A phenylalanine at the end of an exposed strand marks the binding site on the DUF3298 domain-containing protein from Mycobacteriaceae. A 63-residue minibinder gathers nonpolar side chains around this ring, pairs with the strand and reaches across to a neighboring helix. None of the binders here has been made or assayed, so all structures and binding effects are predictions.

Target sequence: MQGGDPRVADTFNRASDNSARGQLDEARAGATTDGTWTFDTAPTIHFGAASVSQLISGLFNAVPSAHPVNYVSTVVIDSRTATPITLGDLFVDEQAGLNRLSEQTKILLPAESGQPVGTFDDDPGAEPVDSNFANWIPTPAGLEIHFEDYQFFHGTPVVTVPWQAFDGLLRPEMDALRLP

Starting binder: MKKFKFEYKFLGLEIEGEFENFDPLDPDSEEEVEFKYTDGDVEIKSVRANKERTITITIRIRR

The predicted pose of the binder on its target:
Amino acid sequence: MQGGDPRVADTFNRASDNSARGQLDEARAGATTDGTWTFDTAPTIHFGAASVSQLISGLFNAVPSAHPVNYVSTVVIDSRTATPITLGDLFVDEQAGLNRLSEQTKILLPAESGQPVGTFDDDPGAEPVDSNFANWIPTPAGLEIHFEDYQFFHGTPVVTVPWQAFDGLLRPEMDALRLP
Amino acid sequence: MKKFKFEYKFLGLEIEGEFENFDPLDPDSEEEVEFKYTDGDVEIKSVRANKERTITITIRIRR
């Protein structure tokens, strides 16, 4: 969604629609066909200096299901090139970036979840792999990571990794993502 | 013209509209547009431009 550059708008809308379809399809696969259901979502779109980003949060609720299911996904489009930005695109060496994300998550998530330091040191949800950190938004404060429901516990917790934690790891062309 | 026109694609539905006062280059611009569209299983509950160059769209899908 962008009013000025149709290439950016087209890329953004396709990525957004694919992500939203993925959330709904996954939610419906877990529900029975005999009941009713709702899917509540509130996409939030941000227009940064070099990016258009979206956080898609979803809440699926089915009867006779016992509990609502939370979904989260993000989309980040480079507005300079009208192309999606993947997590690997941020880093000179992707694995080094993933290792830093894992380290920082283990440091930051305890406070965010009211848990003792060390709680997530051996948690599979913090392992340095792409799928554990796929949902991210660049912000001026840092890289905001949105974790999936039950990745660590029930809920979709968030950590913001300060940009300085990635010193020496970011590709130079990605520095513009730090601007408001 | 200062109007911000948008086209947002969501689950096969194309949502069109415009803000009279939102400017994605102005972090202080904001506007709430009450926008409802019910097409069987989909309801758009609101569309709001917020400060800090953001737009939030609130949607319910039901069956």

The ring is target F47, surrounded by binder F4, F22, P24 and I55. The binder's sixth strand, R53 to R63, forms backbone hydrogen bonds along target W37 to F47, while binder Y8 to L11 lie against the helix. Each mutant is made from, and compared with, the best binder so far, called the incumbent.

R53T is predicted to weaken binding greatly. Binder R53 pairs its backbone with target F47 and hydrogen-bonds to the backbone of target P180. Threonine is probably too short to reach P180, but the mutant has no reliably placed complex in which to check this.

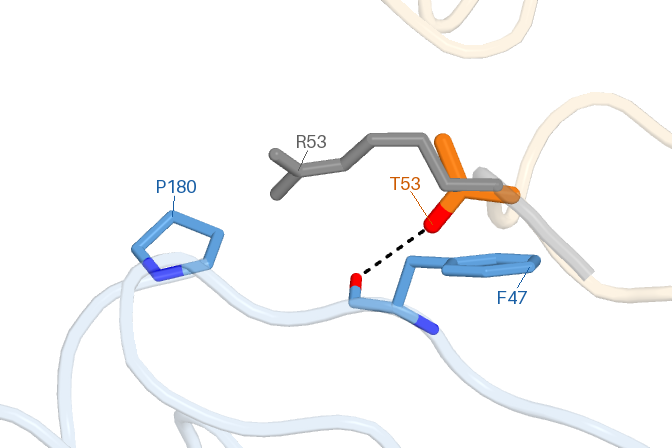
R53T near target F47 and P180, with the old side chain gray, the new one orange and target residues blue. Each close-up shows one of several predicted models, with close polar atoms joined by dashes; the discussion ignores those that don't recur across predictions.

With G12Q+E52Y+I61A, the modelled interface deteriorates sharply, and the binder's position becomes uncertain. In the incumbent, G12 grazes target D17 and R21, the E52 backbone bonds to target H46, and I61 rests on target W37 and F39. Alanine would cover less of those rings, though any of the changes could be responsible.

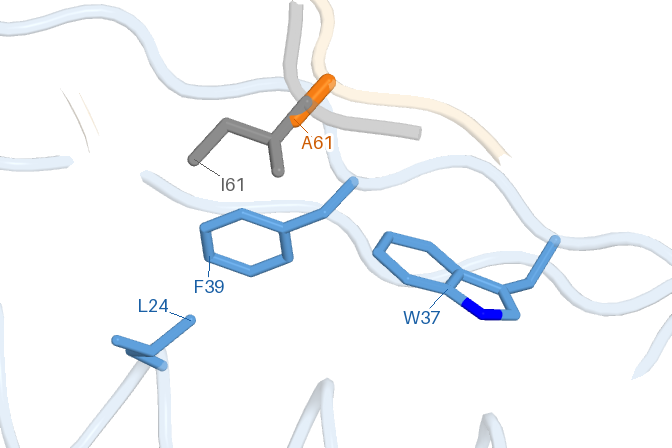
I61A with target L24, W37 and F39.

I59K+R60Y is computed to be strongly unfavorable, again leaving no dependable binding mode. Lysine puts a charge where binder I59 lies against target T41 and P43, and tyrosine cannot keep the salt bridge from binder R60 to target D40. The two effects cannot be separated.

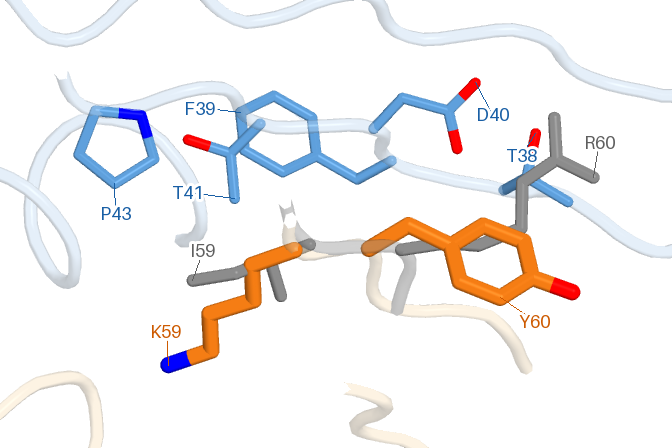
I59K+R60Y beside the target stretch from T38 to P43.

R60E+I61W leaves predicted affinity about the same. Binder W61 retains the packing on target W37 and F39 and the backbone bond to F39. Binder E60 trades the salt bridge for a like charge near target D40, and binder I59 loses its packing on target T41. The bridge appears dispensable, unless the tryptophan compensates.

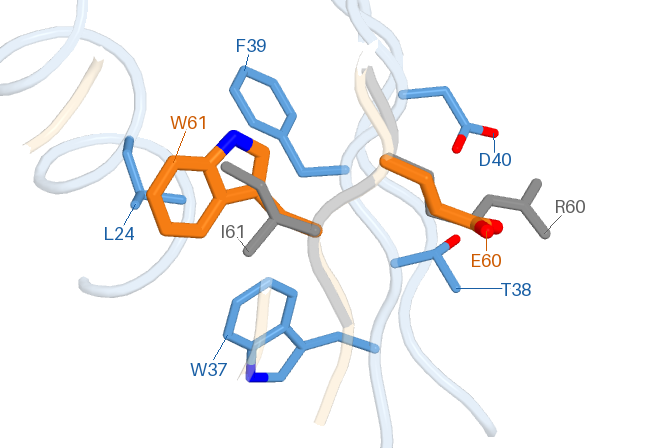
R60E+I61W with target L24 and W37 to D40.

For E7K, predicted affinity increases. Binder position 7 keeps its backbone hydrogen bond to target N13 and gains backbone pairing with target M1. The new contact does not involve the lysine side chain, so the benefit may be indirect, perhaps through how the first strand sits. This mutant becomes the incumbent.

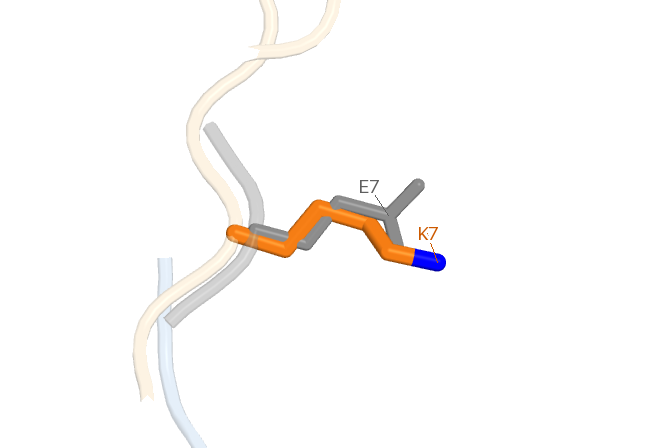
E7K, with no target residue near enough to draw.

The modelled interface improves with K3P+T54S+R63Q, and all three changes are carried forward. Binder position 3 has no lasting target contact before or after. Binder S54 still touches target H46 but gives up T44, while binder Q63, like the arginine, pairs with and lies against target W37. These contacts do not explain the gain.

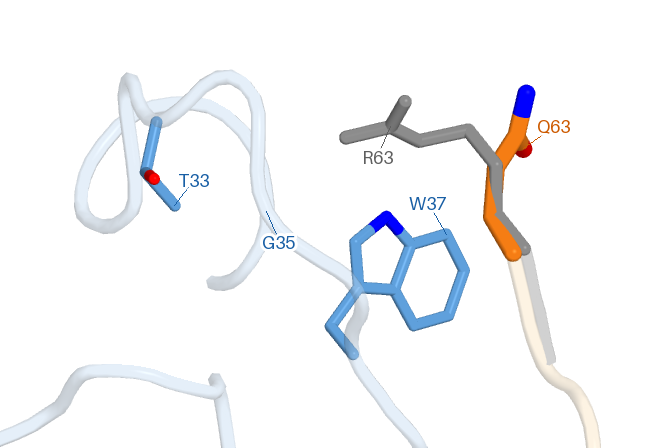
R63Q with target T33, G35 and W37.

Y8R is computed to be roughly neutral. Binder Y8 contacts target M1, F12, P43, I45 and Q54 and hydrogen-bonds to S16 and Q54. Arginine preserves both bonds and the I45 contact but sheds the other packing, and binder F4, F6 and K7 also lose contacts. Its long chain and polar tip may supply what matters most here. The tyrosine stays.

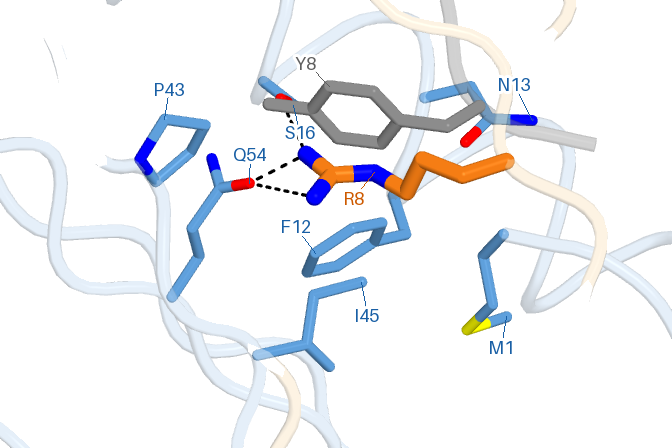
Y8R among target residues including F12, S16, I45 and Q54.

T58K makes no appreciable difference to predicted binding and is set aside. Either side chain only skims target T41 and A42, so there is probably little to gain or lose.

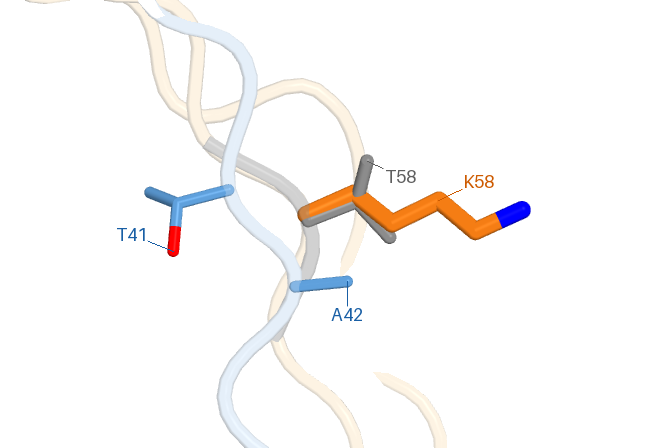
T58K beside target T41 and A42.

K9L+T58K is predicted to strengthen binding, and the pair enters the incumbent. Since T58K alone is neutral, K9L is the likely source. Binder K9 touches target N13, whereas leucine lies against both N13 and D17 and gains a backbone hydrogen bond to N13. A branched, uncharged side chain may fit the helix surface more closely.

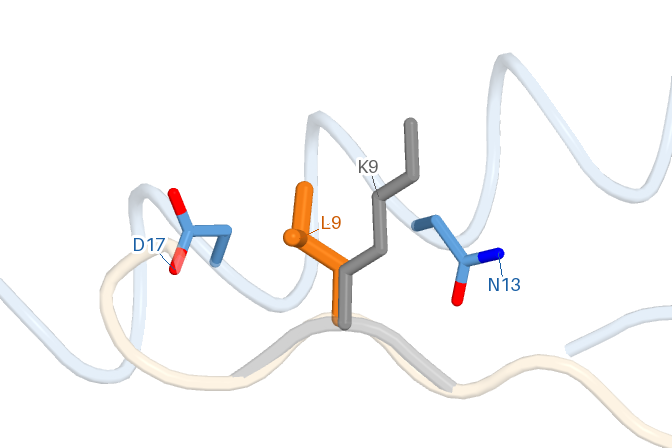
K9L with target N13 and D17.

Predicted affinity decreases with I15T. Neither residue has a persistent target contact at this position in the binder's second strand. The interface offers no explanation, though a smaller, more polar side chain might support the binder's fold less well.

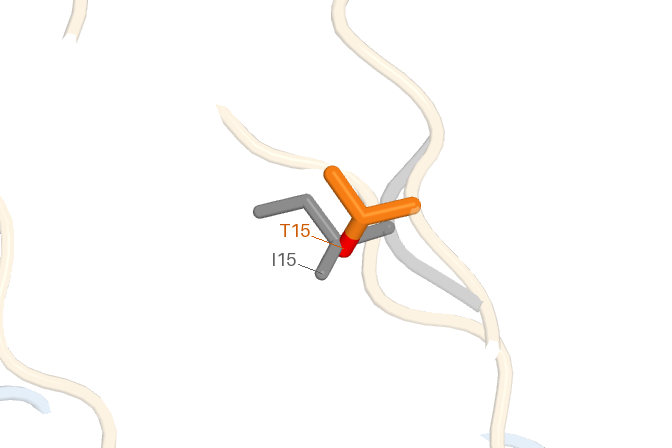
I15T, with no target residue in drawing range.

F4W+K7T+R60K leaves the modelled interface about as good as before and is not kept. Binder W4 adds packing on target M1 and Q2 and a hydrogen bond to the G3 backbone. Binder T7 retains its backbone bonds but stops packing on target Q2, and binder K60 still forms a salt bridge with target D40. Binder L9 loses its bond to target N13, so gains and losses may cancel.

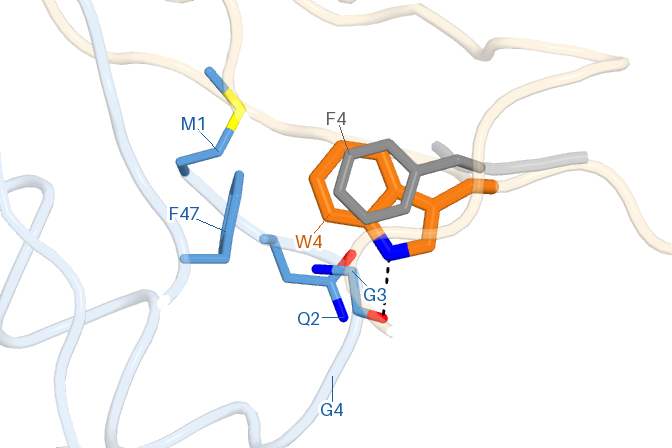
F4W with target M1 to G4 and F47.

I59Y is computed to be unfavorable. Tyrosine keeps the isoleucine's backbone bond to target T41 and its packing on T41 and P43. Nearby, binder F10 gains contact with target P43 and I56, while binder L9 loses its bond to target N13. The larger ring may be pushing the first strand out of place.

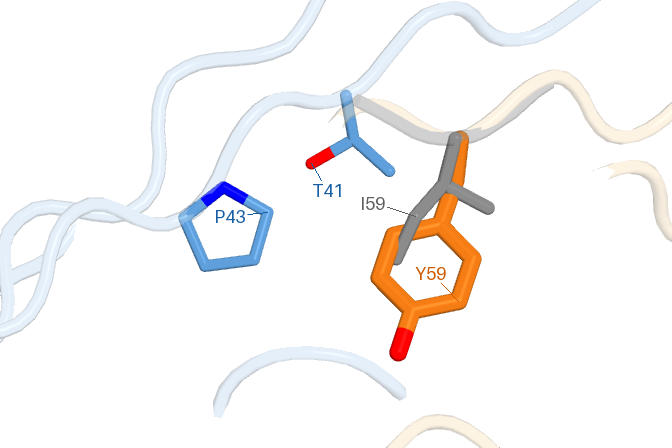
I59Y with target T41 and P43.

Under Y8R+E52G+I59Y, the modelled interface deteriorates severely. Binder R8 again holds its hydrogen bonds with reduced packing, binder Y59 keeps its contacts, and position 52 has no steady contact either way. Binder F4, F6 and K7 lose contacts with target F47, M1 and N13, respectively. Y8R may be tolerated less well alongside I59Y, or glycine may loosen its loop; E52G is not tried alone.

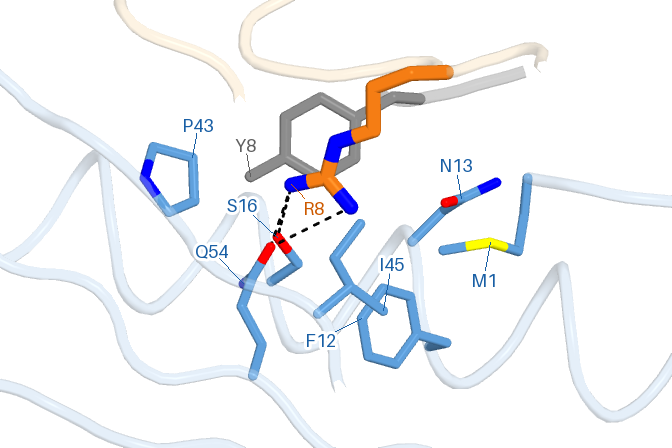
Y8R within the triple mutant, with target residues including M1, S16, P43 and Q54.

G17I is predicted to strengthen binding and is retained. Binder position 17 makes no steady target contact, but binder F6 now packs on target I45 and F47, while binder Y8 leaves target M1. Isoleucine favors strand structure far more than glycine does, so it may firm up the sheet that presents F6.

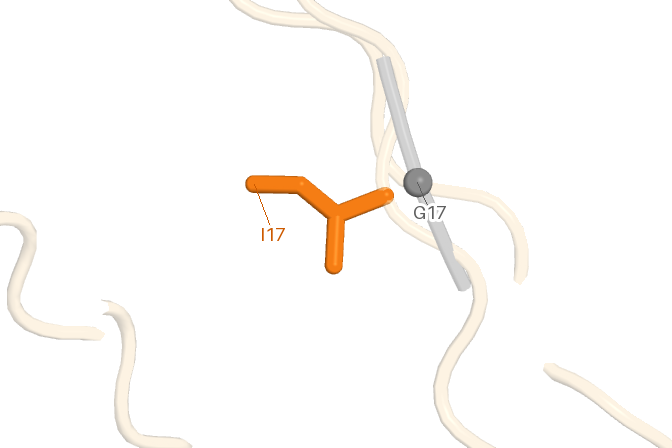
G17I, with no target residue close enough to show.

With I61L, predicted affinity is essentially unchanged, and the incumbent stands. Binder L61 maintains the contacts with target W37 and F39 and also reaches target L24. As with tryptophan earlier, this patch seems to accept different large nonpolar side chains.

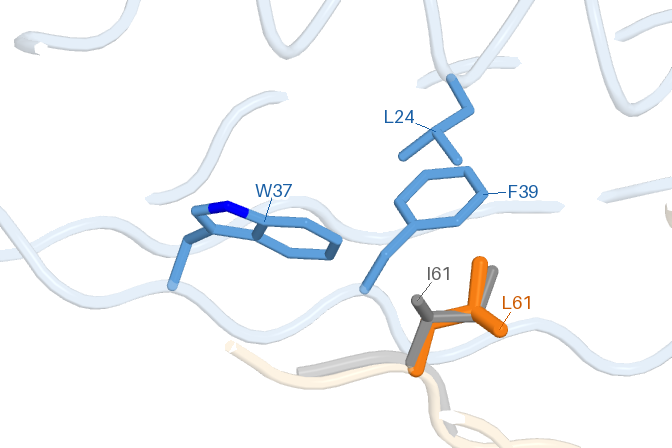
I61L with target L24, W37 and F39.

The best design is therefore the incumbent carrying K3P+E7K+K9L+G17I+T54S+T58K+R63Q. Its interface is modelled with confidence, and it is predicted to bind far better than the starting binder.

Final binder: MKPFKFKYLFLGLEIEIEFENFDPLDPDSEEEVEFKYTDGDVEIKSVRANKERSITIKIRIRQ

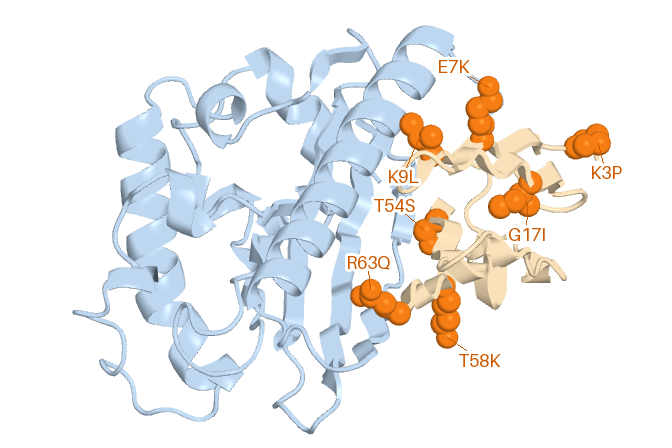
The final complex, with the target pale blue, the binder pale orange and side chains that differ from the start as orange spheres.

For this target, the predictions favor a binder strand paired along target W37 to F47. That strand does best with arginine at 53 to reach target P180, isoleucine at 59 against target T41 and P43, and a large nonpolar residue at 61 over target W37 and F39. Binder positions 58 and 60 appear permissive. Around target F47, the favored design places aromatic residues at binder 4, 6 and 22. Facing the helix, it uses a long hydrogen-bonding side chain at 8 for target S16 and Q54, and leucine at 9, followed by F10 and L11. Lysine is preferred to glutamate at binder 7, and isoleucine at 15 and 17, probably for structural support.

The predictions disfavor threonine at binder 53 or 15 and tyrosine at 59. Lysine at 59 and alanine at 61 are also suspect, although each appears only alongside other changes.